The binder covered a patch of the ribosome assembly RNA-binding protein YhbY centered on one helix, where acidic side chains lay beside small alanines. Neighboring loops added hydrophobic residues at one end and a stretch containing arginine, proline and lysine at the other.

Target sequence: MSLSQAQKKAFRSIGHHLDPVVTVSENGLSEGVIAELNRALSDHELVKVKLALPERDDRTAMLEELVAASGGELVQKIGKVALLYRHNPKGNPKLSNIKRFEEHHGRR

Starting minibinder, 93 residues: MSELYKKALKEFKEEIKNASPEELKEAEEEVESAIENEERKVEAWNKLIEKHKGEGEKGRRYSRQEYEFNLREAKIFLERLKKLYEEIKKKLQ

Modelled complex:
Amino acid sequence: MSLSQAQKKAFRSIGHHLDPVVTVSENGLSEGVIAELNRALSDHELVKVKLALPERDDRTAMLEELVAASGGELVQKIGKVALLYRHNPKGNPKLSNIKRFEEHHGRR
Amino acid sequence: MSELYKKALKEFKEEIKNASPEELKEAEEEVESAIENEERKVEAWNKLIEKHKGEGEKGRRYSRQEYEFNLREAKIFLERLKKLYEEIKKKLQ
């Protein structure tokens, strides 16, 4: 099920506070990069990726391939950073950027 | 089928082998989420294949043949996940 616009808005708010945890460079989408992204999405669900490529068209193409390879949903793309989301129902809530944020702000 | 997909299927099968009803409910959620993820992958690979008109395009890191391979792998895995999902549901009945 795709993210609603309300969910994307909430996730963009959370994402402003995140540091990139995966960097993709001109070396491309190696098995190591894909494995790192998959681990980060499984642990954190909401992940910021840096696209360290100088050309916009290259960043766009790389991001489309990242989405396809990971099964993540694109929440936001600004310049050289992209915010990806992938739900993990068995994830550790202490690691999830979504569940941690909800714990601090939504459990009153 | 890729080694990552084979490993994932093995882990799911082991998880449900002697599972309690509560463990089966957890496995059901995991497999359902995996199905949704693979459905997004299938859609995304199809879109990339539509954009890649049989010619190399600048900025692409995979070849068209790699897109087609990845699509086939995702469809096979998706079919296997759906079978597992139905198996889990039967065990919960």

The binder laid its second helix across this patch, with further contacts from the following loop and third helix. Each variant was compared with the baseline, the best design up to that point. Every structure described here, and every gain, loss or lack of change, was estimated by computation rather than measured. Residues belong to the binder unless marked as the target's.

The first variant combined N37I, W45F and R61F. In the second helix, N37 touched target R86, while W45 covered target A68 and A69 and hydrogen-bonded to the former's backbone. In the loop, R61 contacted target M62 and E65. The variant was predicted to bind far worse. It could not be placed reliably on the target, so no new contacts were available to explain the loss.

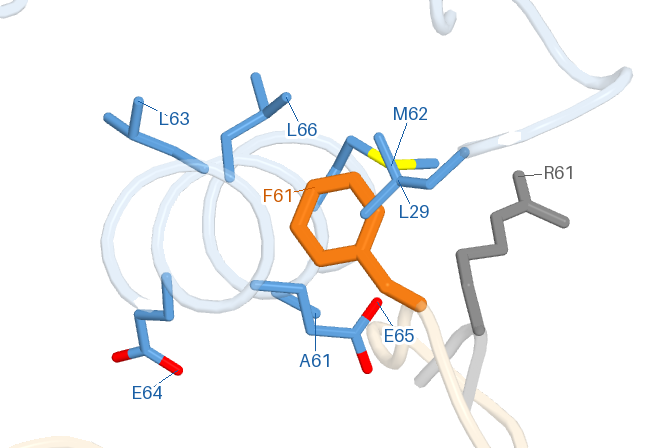
R61F overlaid on the baseline pose near target M62 and E65, with the old side chain gray, the new one orange and target residues blue. Throughout, dashed lines are the polar contacts of just the one model drawn; the text goes by what most predictions agree on, which may be fewer bonds.

Next, W45F was joined by Y62F and L78A. W45 lay on the target alanines, Y62 in the loop met target L29 and E65, and L78 in the third helix had no lasting contact. The calculation strongly disfavored the set and gave no dependable pose. All three mutations trimmed side chains, possibly loosening the interface or the binder's own fold.

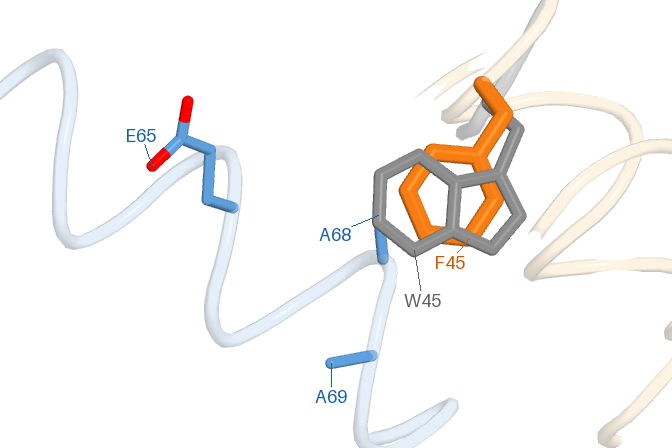
W45F overlaid on the baseline pose beside target A68 and A69.

S33L, Y62I and Y67W changed a serine against target P89, the loop tyrosine, and a third-helix tyrosine hydrogen-bonded to target E65. Predicted affinity was lower. The binder shifted, and although L33 still met target P89, I62 lost target L29 and its backbone hydrogen bond to target E65, which W67 only grazed. Leaving that carboxylate with fewer partners may have been costly.

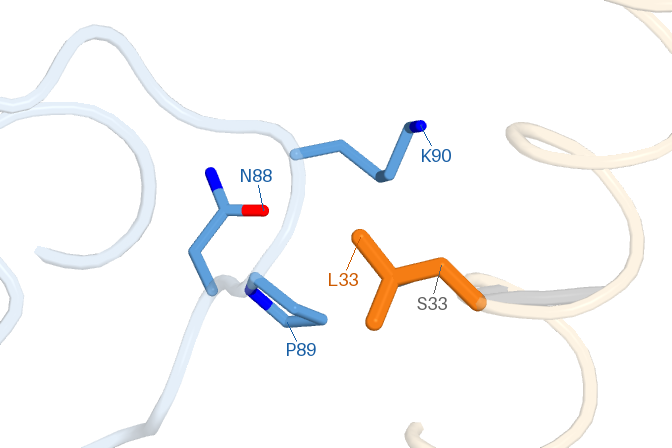
S33L near target P89 and K90, with the old binder laid onto the new pose.

W45F, L48H and K51R ran along the second helix, where W45 covered the target alanines, L48 rested against target E64 and E65, and K51 formed a salt bridge with target E64. This combination was predicted to bind much worse. No trustworthy complex emerged, so a loss of nonpolar cover over the target helix is only a possible reason.

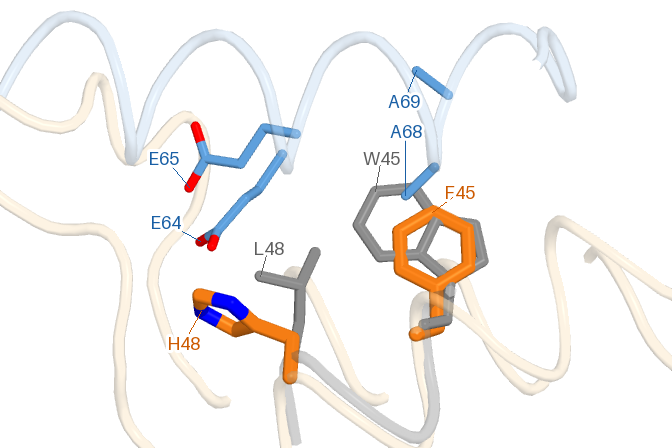
W45F and L48H overlaid on the baseline pose near target E64, E65, A68 and A69.

In the variant with E26P, K41R and G59E, the original E26 had no regular target partner, K41 contacted target A69 through G71, and G59 skimmed target D58, A61 and M62. Predicted affinity was far lower. R41 kept a hydrogen bond to the backbone of target A69 but lay near the positive target R86, while P26 and E59 made no stable contact. Charge repulsion or a proline disturbing the second helix could have contributed.

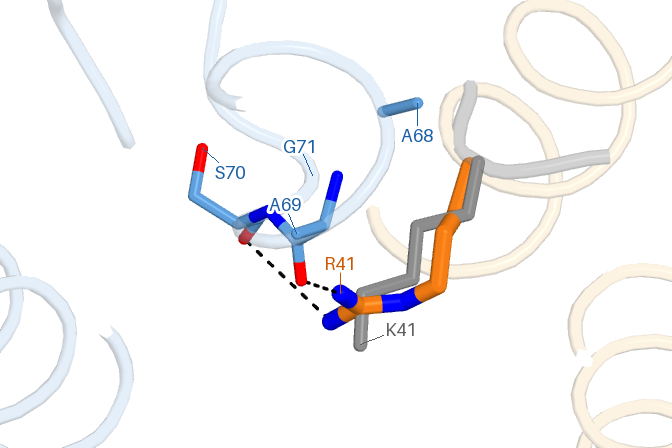
K41R beside target A69, S70 and G71.

N37I, A44G and Y62F altered residues lying against target R86, target A68, and target L29 and E65, respectively. The calculation favored this variant, and it became the baseline. I37 and F62 kept their predecessors' partners, G44 barely reached target A68, and new packing appeared between R40 and target G71 and between R61 and target G28. Isoleucine may suit the aliphatic stem of target R86, and phenylalanine the nonpolar target L29, but no mutation could be credited alone.

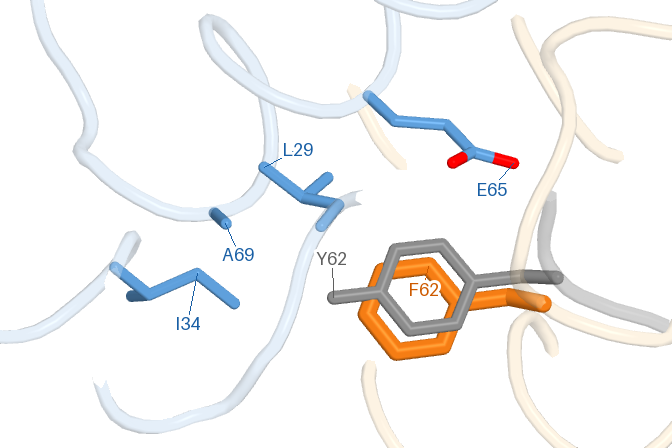
Y62F among target L29, I34, E65 and A69.

On that background came W45F, R60F and R80P. W45 still covered target A68 and A69, R60 brushed target A61 and E65, and R80 in the third helix had no consistent contact. The design was predicted to bind far worse. Its placement was uncertain, leaving the cause unresolved.

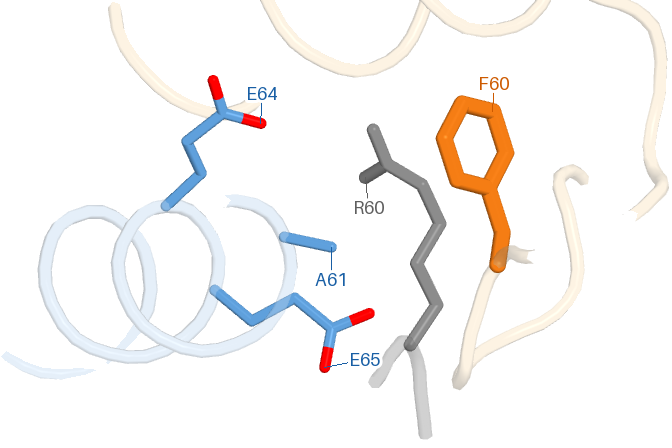
R60F overlaid on the baseline pose near target A61, E64 and E65.

E36G, K41L and W45F replaced a glutamate hydrogen-bonded to the backbone of target M1, a lysine against target S70 and G71, and the tryptophan over the target alanines. They were heavily disfavored by the calculation, which found no convincing pose. Glycine cannot make that side-chain hydrogen bond and tends to loosen helices, either of which may have mattered.

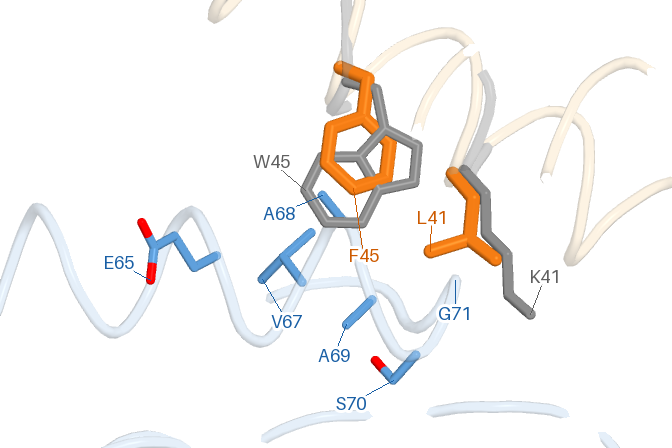
K41L and W45F overlaid on the baseline pose along target A68 through G71.

K41A, L48A and Y67L shortened the side chains touching target S70 and G71, target E64 and E65, and target E65, respectively. Predicted affinity fell sharply. New contacts could not be assigned, but alanines offer less packing surface, and leucine lacks the hydroxyl with which Y67 could bond to target E65. Together these losses plausibly left too little to hold the target helix.

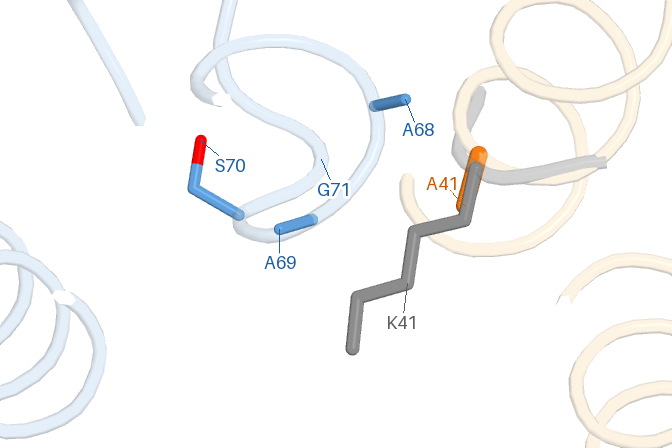
K41A overlaid on the baseline pose near target S70 and G71.

E30L, W45V and R61L spanned the interface. E30 had formed a salt bridge with target K90, W45 had covered the target alanines, and R61 had reached target E26, G28, L29 and E65. This design was predicted to bind much worse, with no reliable arrangement on the target. One suspect is valine, which is far smaller than tryptophan and less comfortable in a helix.

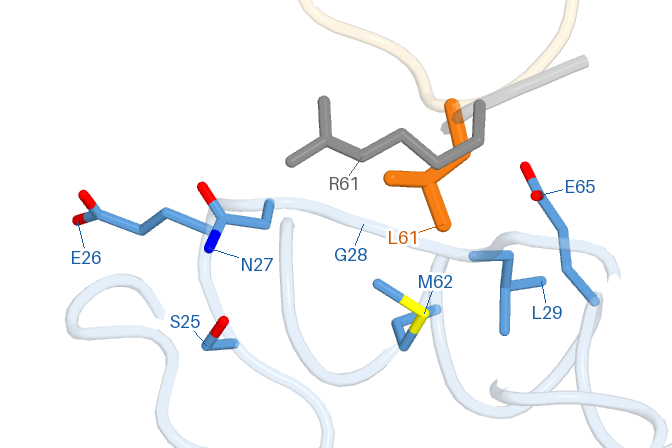
R61L near target E26, G28, L29 and E65.

Another variant carried L48N, K58Y and G59I. L48 lay against target E64 and E65, K58 touched target D58, and G59 skimmed the target helix. The calculation strongly disfavored it and left the pose in doubt. Asparagine may have packed less well than leucine, or the loop may have needed the backbone freedom of glycine.

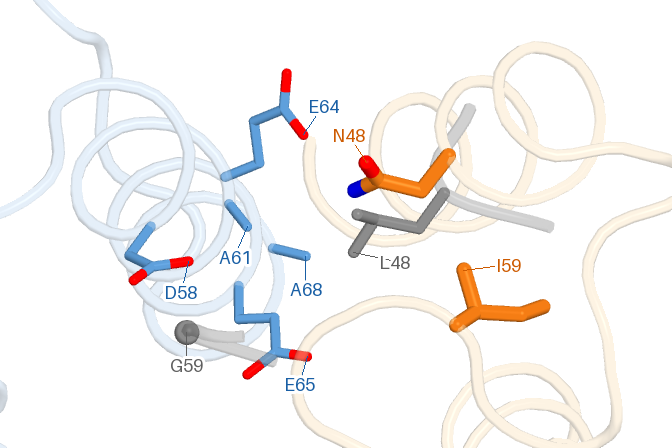
L48N and G59I overlaid on the baseline pose near target D58, A61, E64 and E65.

E36R, K41Q and L48R each changed a charge, at positions contacting target M1, target S70 and G71, and target E64 and E65, respectively. The result was a far lower predicted affinity. Arginine beside the target glutamates might look attractive, but no well-defined complex appeared to show such a pairing or explain the decline.

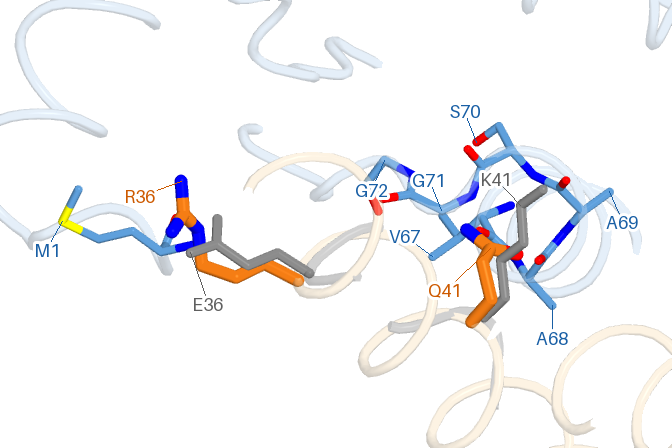
K41Q and E36R overlaid on the baseline pose near target M1, S70 and G71.

R40P, R61M and F62L came next. R40 hydrogen-bonded to the backbone of target G71 and touched target E73, while both loop residues contacted target L29 and E65. The variant was predicted to bind worse. In a shifted pose, M61 lay against target D58, A61 and M62, and L62 kept its position's partners, but P40 retained only packing against target G71. The lost hydrogen bond and a proline within the helix may have outweighed any benefit in the loop.

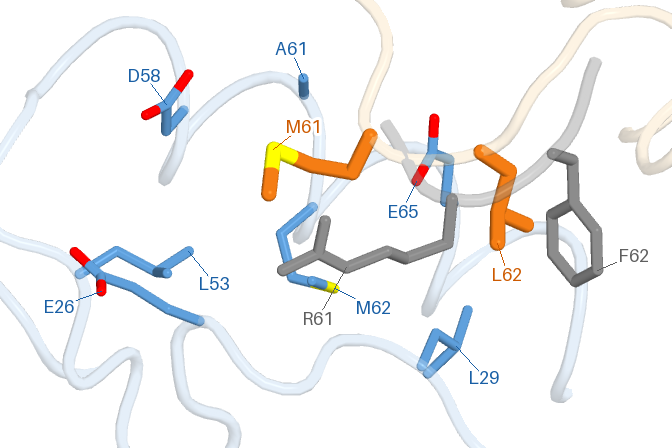
R61M and F62L among target L29, D58, A61, M62 and E65.

E36N, R60N and R61S substituted short polar side chains for the glutamate at target M1, the arginine grazing target A61 and E65, and the arginine against target G28 and L29. Predicted affinity was much lower, and the binder had no clear position. The replacements may have been too short to reach those surfaces.

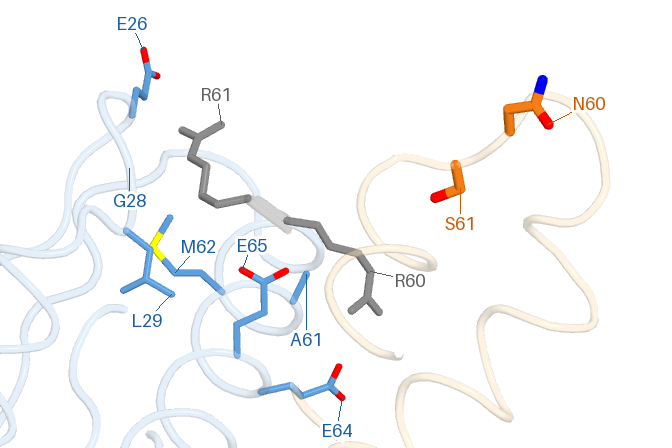
R61S and R60N overlaid on the baseline pose near target G28, L29, A61 and E65.

L4E, E30Y and W45R affected a first-helix leucine without a regular target contact, the glutamate paired with target K90, and the tryptophan on the target alanines. The calculation disfavored them by a wide margin. No credible pose showed why, although alanine methyl groups would offer little to a charged arginine.

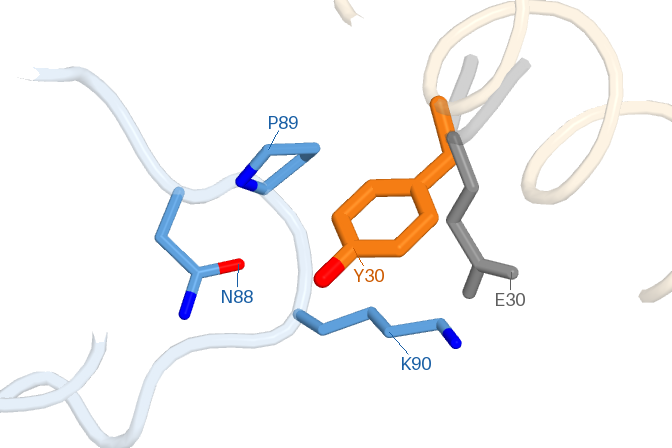
E30Y overlaid on the baseline pose near target P89 and K90.

I37L, L48I and R60H exchanged isomers at the contacts with target R86 and with target E64 and E65, and replaced the arginine that brushed target A61. This variant was predicted to bind far worse. Its contacts were too uncertain to explain the result, a reminder that conserving size and hydrophobicity need not conserve fit.

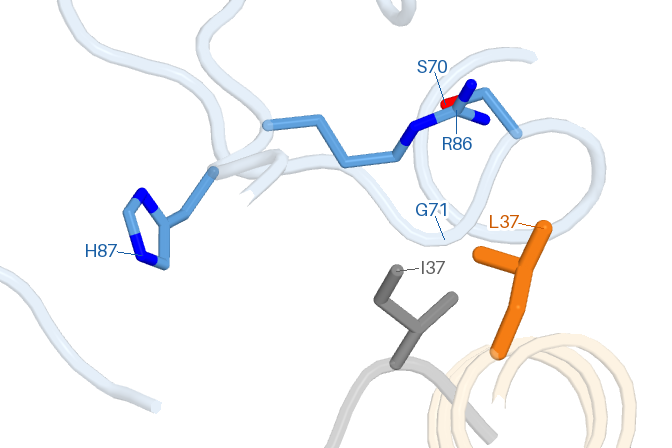
I37L near target G71, R86 and H87.

R40K, K41R and L48F kept the charges facing target S70, G71 and E73 while enlarging the side chain against target E64 and E65. Predicted affinity dropped steeply, and no dependable complex was found. Since net charge was unchanged, side-chain shape or hydrogen-bond geometry probably mattered.

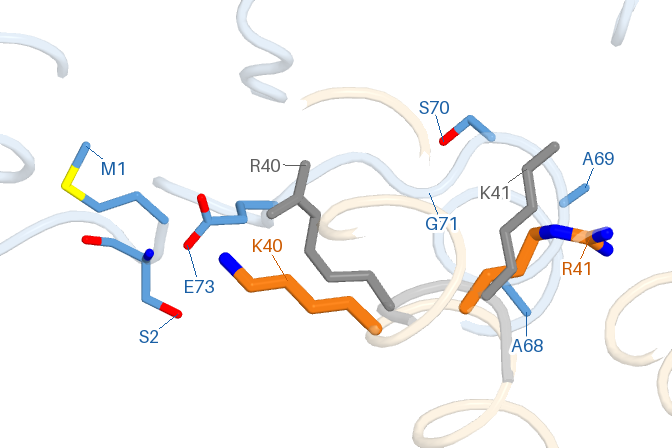
K41R and R40K overlaid on the baseline pose near target S70, G71 and E73.

F12W, R61F and R80P changed two helical residues without lasting target contacts, along with the loop arginine that reached target E26, G28, L29 and E65. The variant was predicted to bind better and became the baseline. F61 lay against target L29, L53, D58, A61 and M62 and kept the backbone hydrogen bond to target E65. W12 reached target K90, while P80 stayed out of steady contact. An aromatic ring plausibly suited the largely hydrophobic patch around F61, though its contribution was not isolated, and the same mutation had appeared in the strongly disfavored first variant.

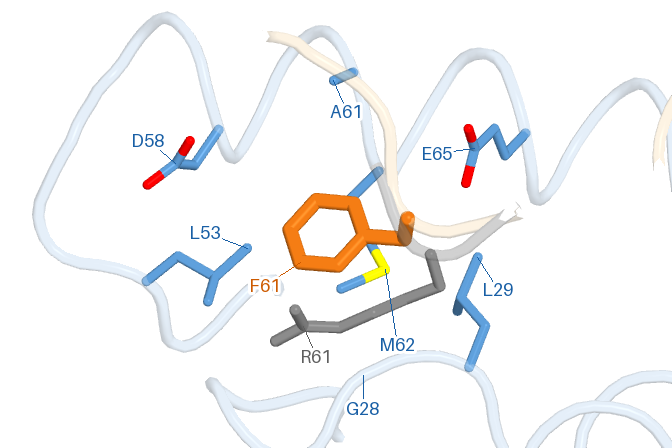
R61F among target L29, L53, D58, A61 and M62.

E38Q, W45F and R60F were then applied to this baseline. E38 had no consistent target partner, W45 covered target A68 and A69, and R60 grazed target A61 and E65. The calculation disfavored the combination. F45 still met both alanines and F60 rested on target A61. Some contacts formed elsewhere, but W12 lost target K90, I37 lost target G71 and K41 lost target S70. A smaller ring at position 45 may have changed how the second helix sat.

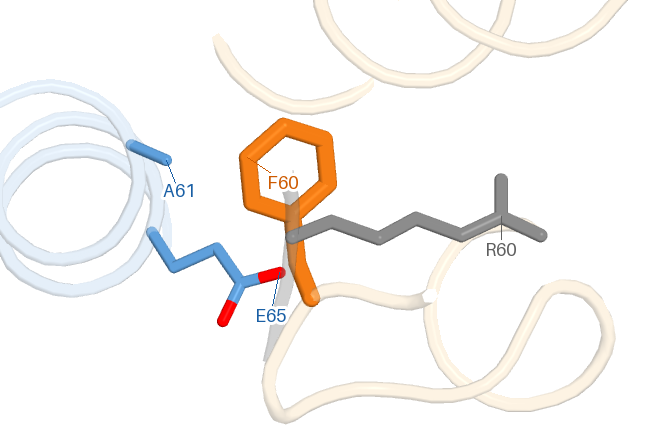
R60F beside target A61 and E65.

The best design overall carried F12W, N37I, A44G, R61F, Y62F and R80P. It was predicted to bind far better than the starting design, with a confidently modelled interface.

Final sequence: MSELYKKALKEWKEEIKNASPEELKEAEEEVESAIEIEERKVEGWNKLIEKHKGEGEKGRFFSRQEYEFNLREAKIFLEPLKKLYEEIKKKLQ

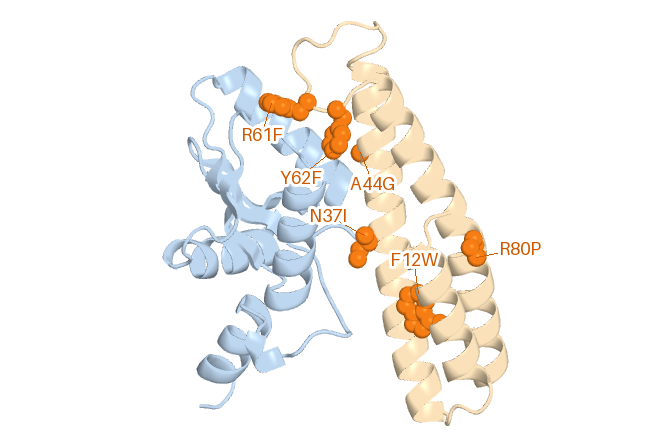
The whole final complex, with the target pale blue, the binder pale orange and side chains that differ from the start as orange spheres.

Against this surface, the predictions favor hydrophobic packing from the loop, supported by polar contacts along the helices. The preferred loop had phenylalanine at position 61, against target L29, L53 and M62, and at position 62, against target L29 and I34. The backbone at both positions hydrogen-bonded to target E65, as did Y67. Along the second helix, the favored arrangement put isoleucine at 37 against target G71 and R86, tryptophan at 45 over target A68 and A69, and leucine at 48 against target E64 and E65. R40 and K51 formed salt bridges with target E73 and E64, respectively, K41 lay along target S70 and G71, and W12, E30 and S33 covered the edge at target P89 and K90.

The predictions argue for keeping R40, K41, W45, L48 and Y67, since every variant that replaced one was disfavored, even when the substitute was chemically similar. Because mutations always came in groups, that evidence is firmest for the repeatedly changed K41, W45 and L48, and G44 and P80 may simply have been carried along. The calculations favor a binder that fills the hydrophobic patch around target L29 and M62 while avoiding smaller or charged side chains at positions 45 and 48 and the loss of hydrogen bonds to target E65.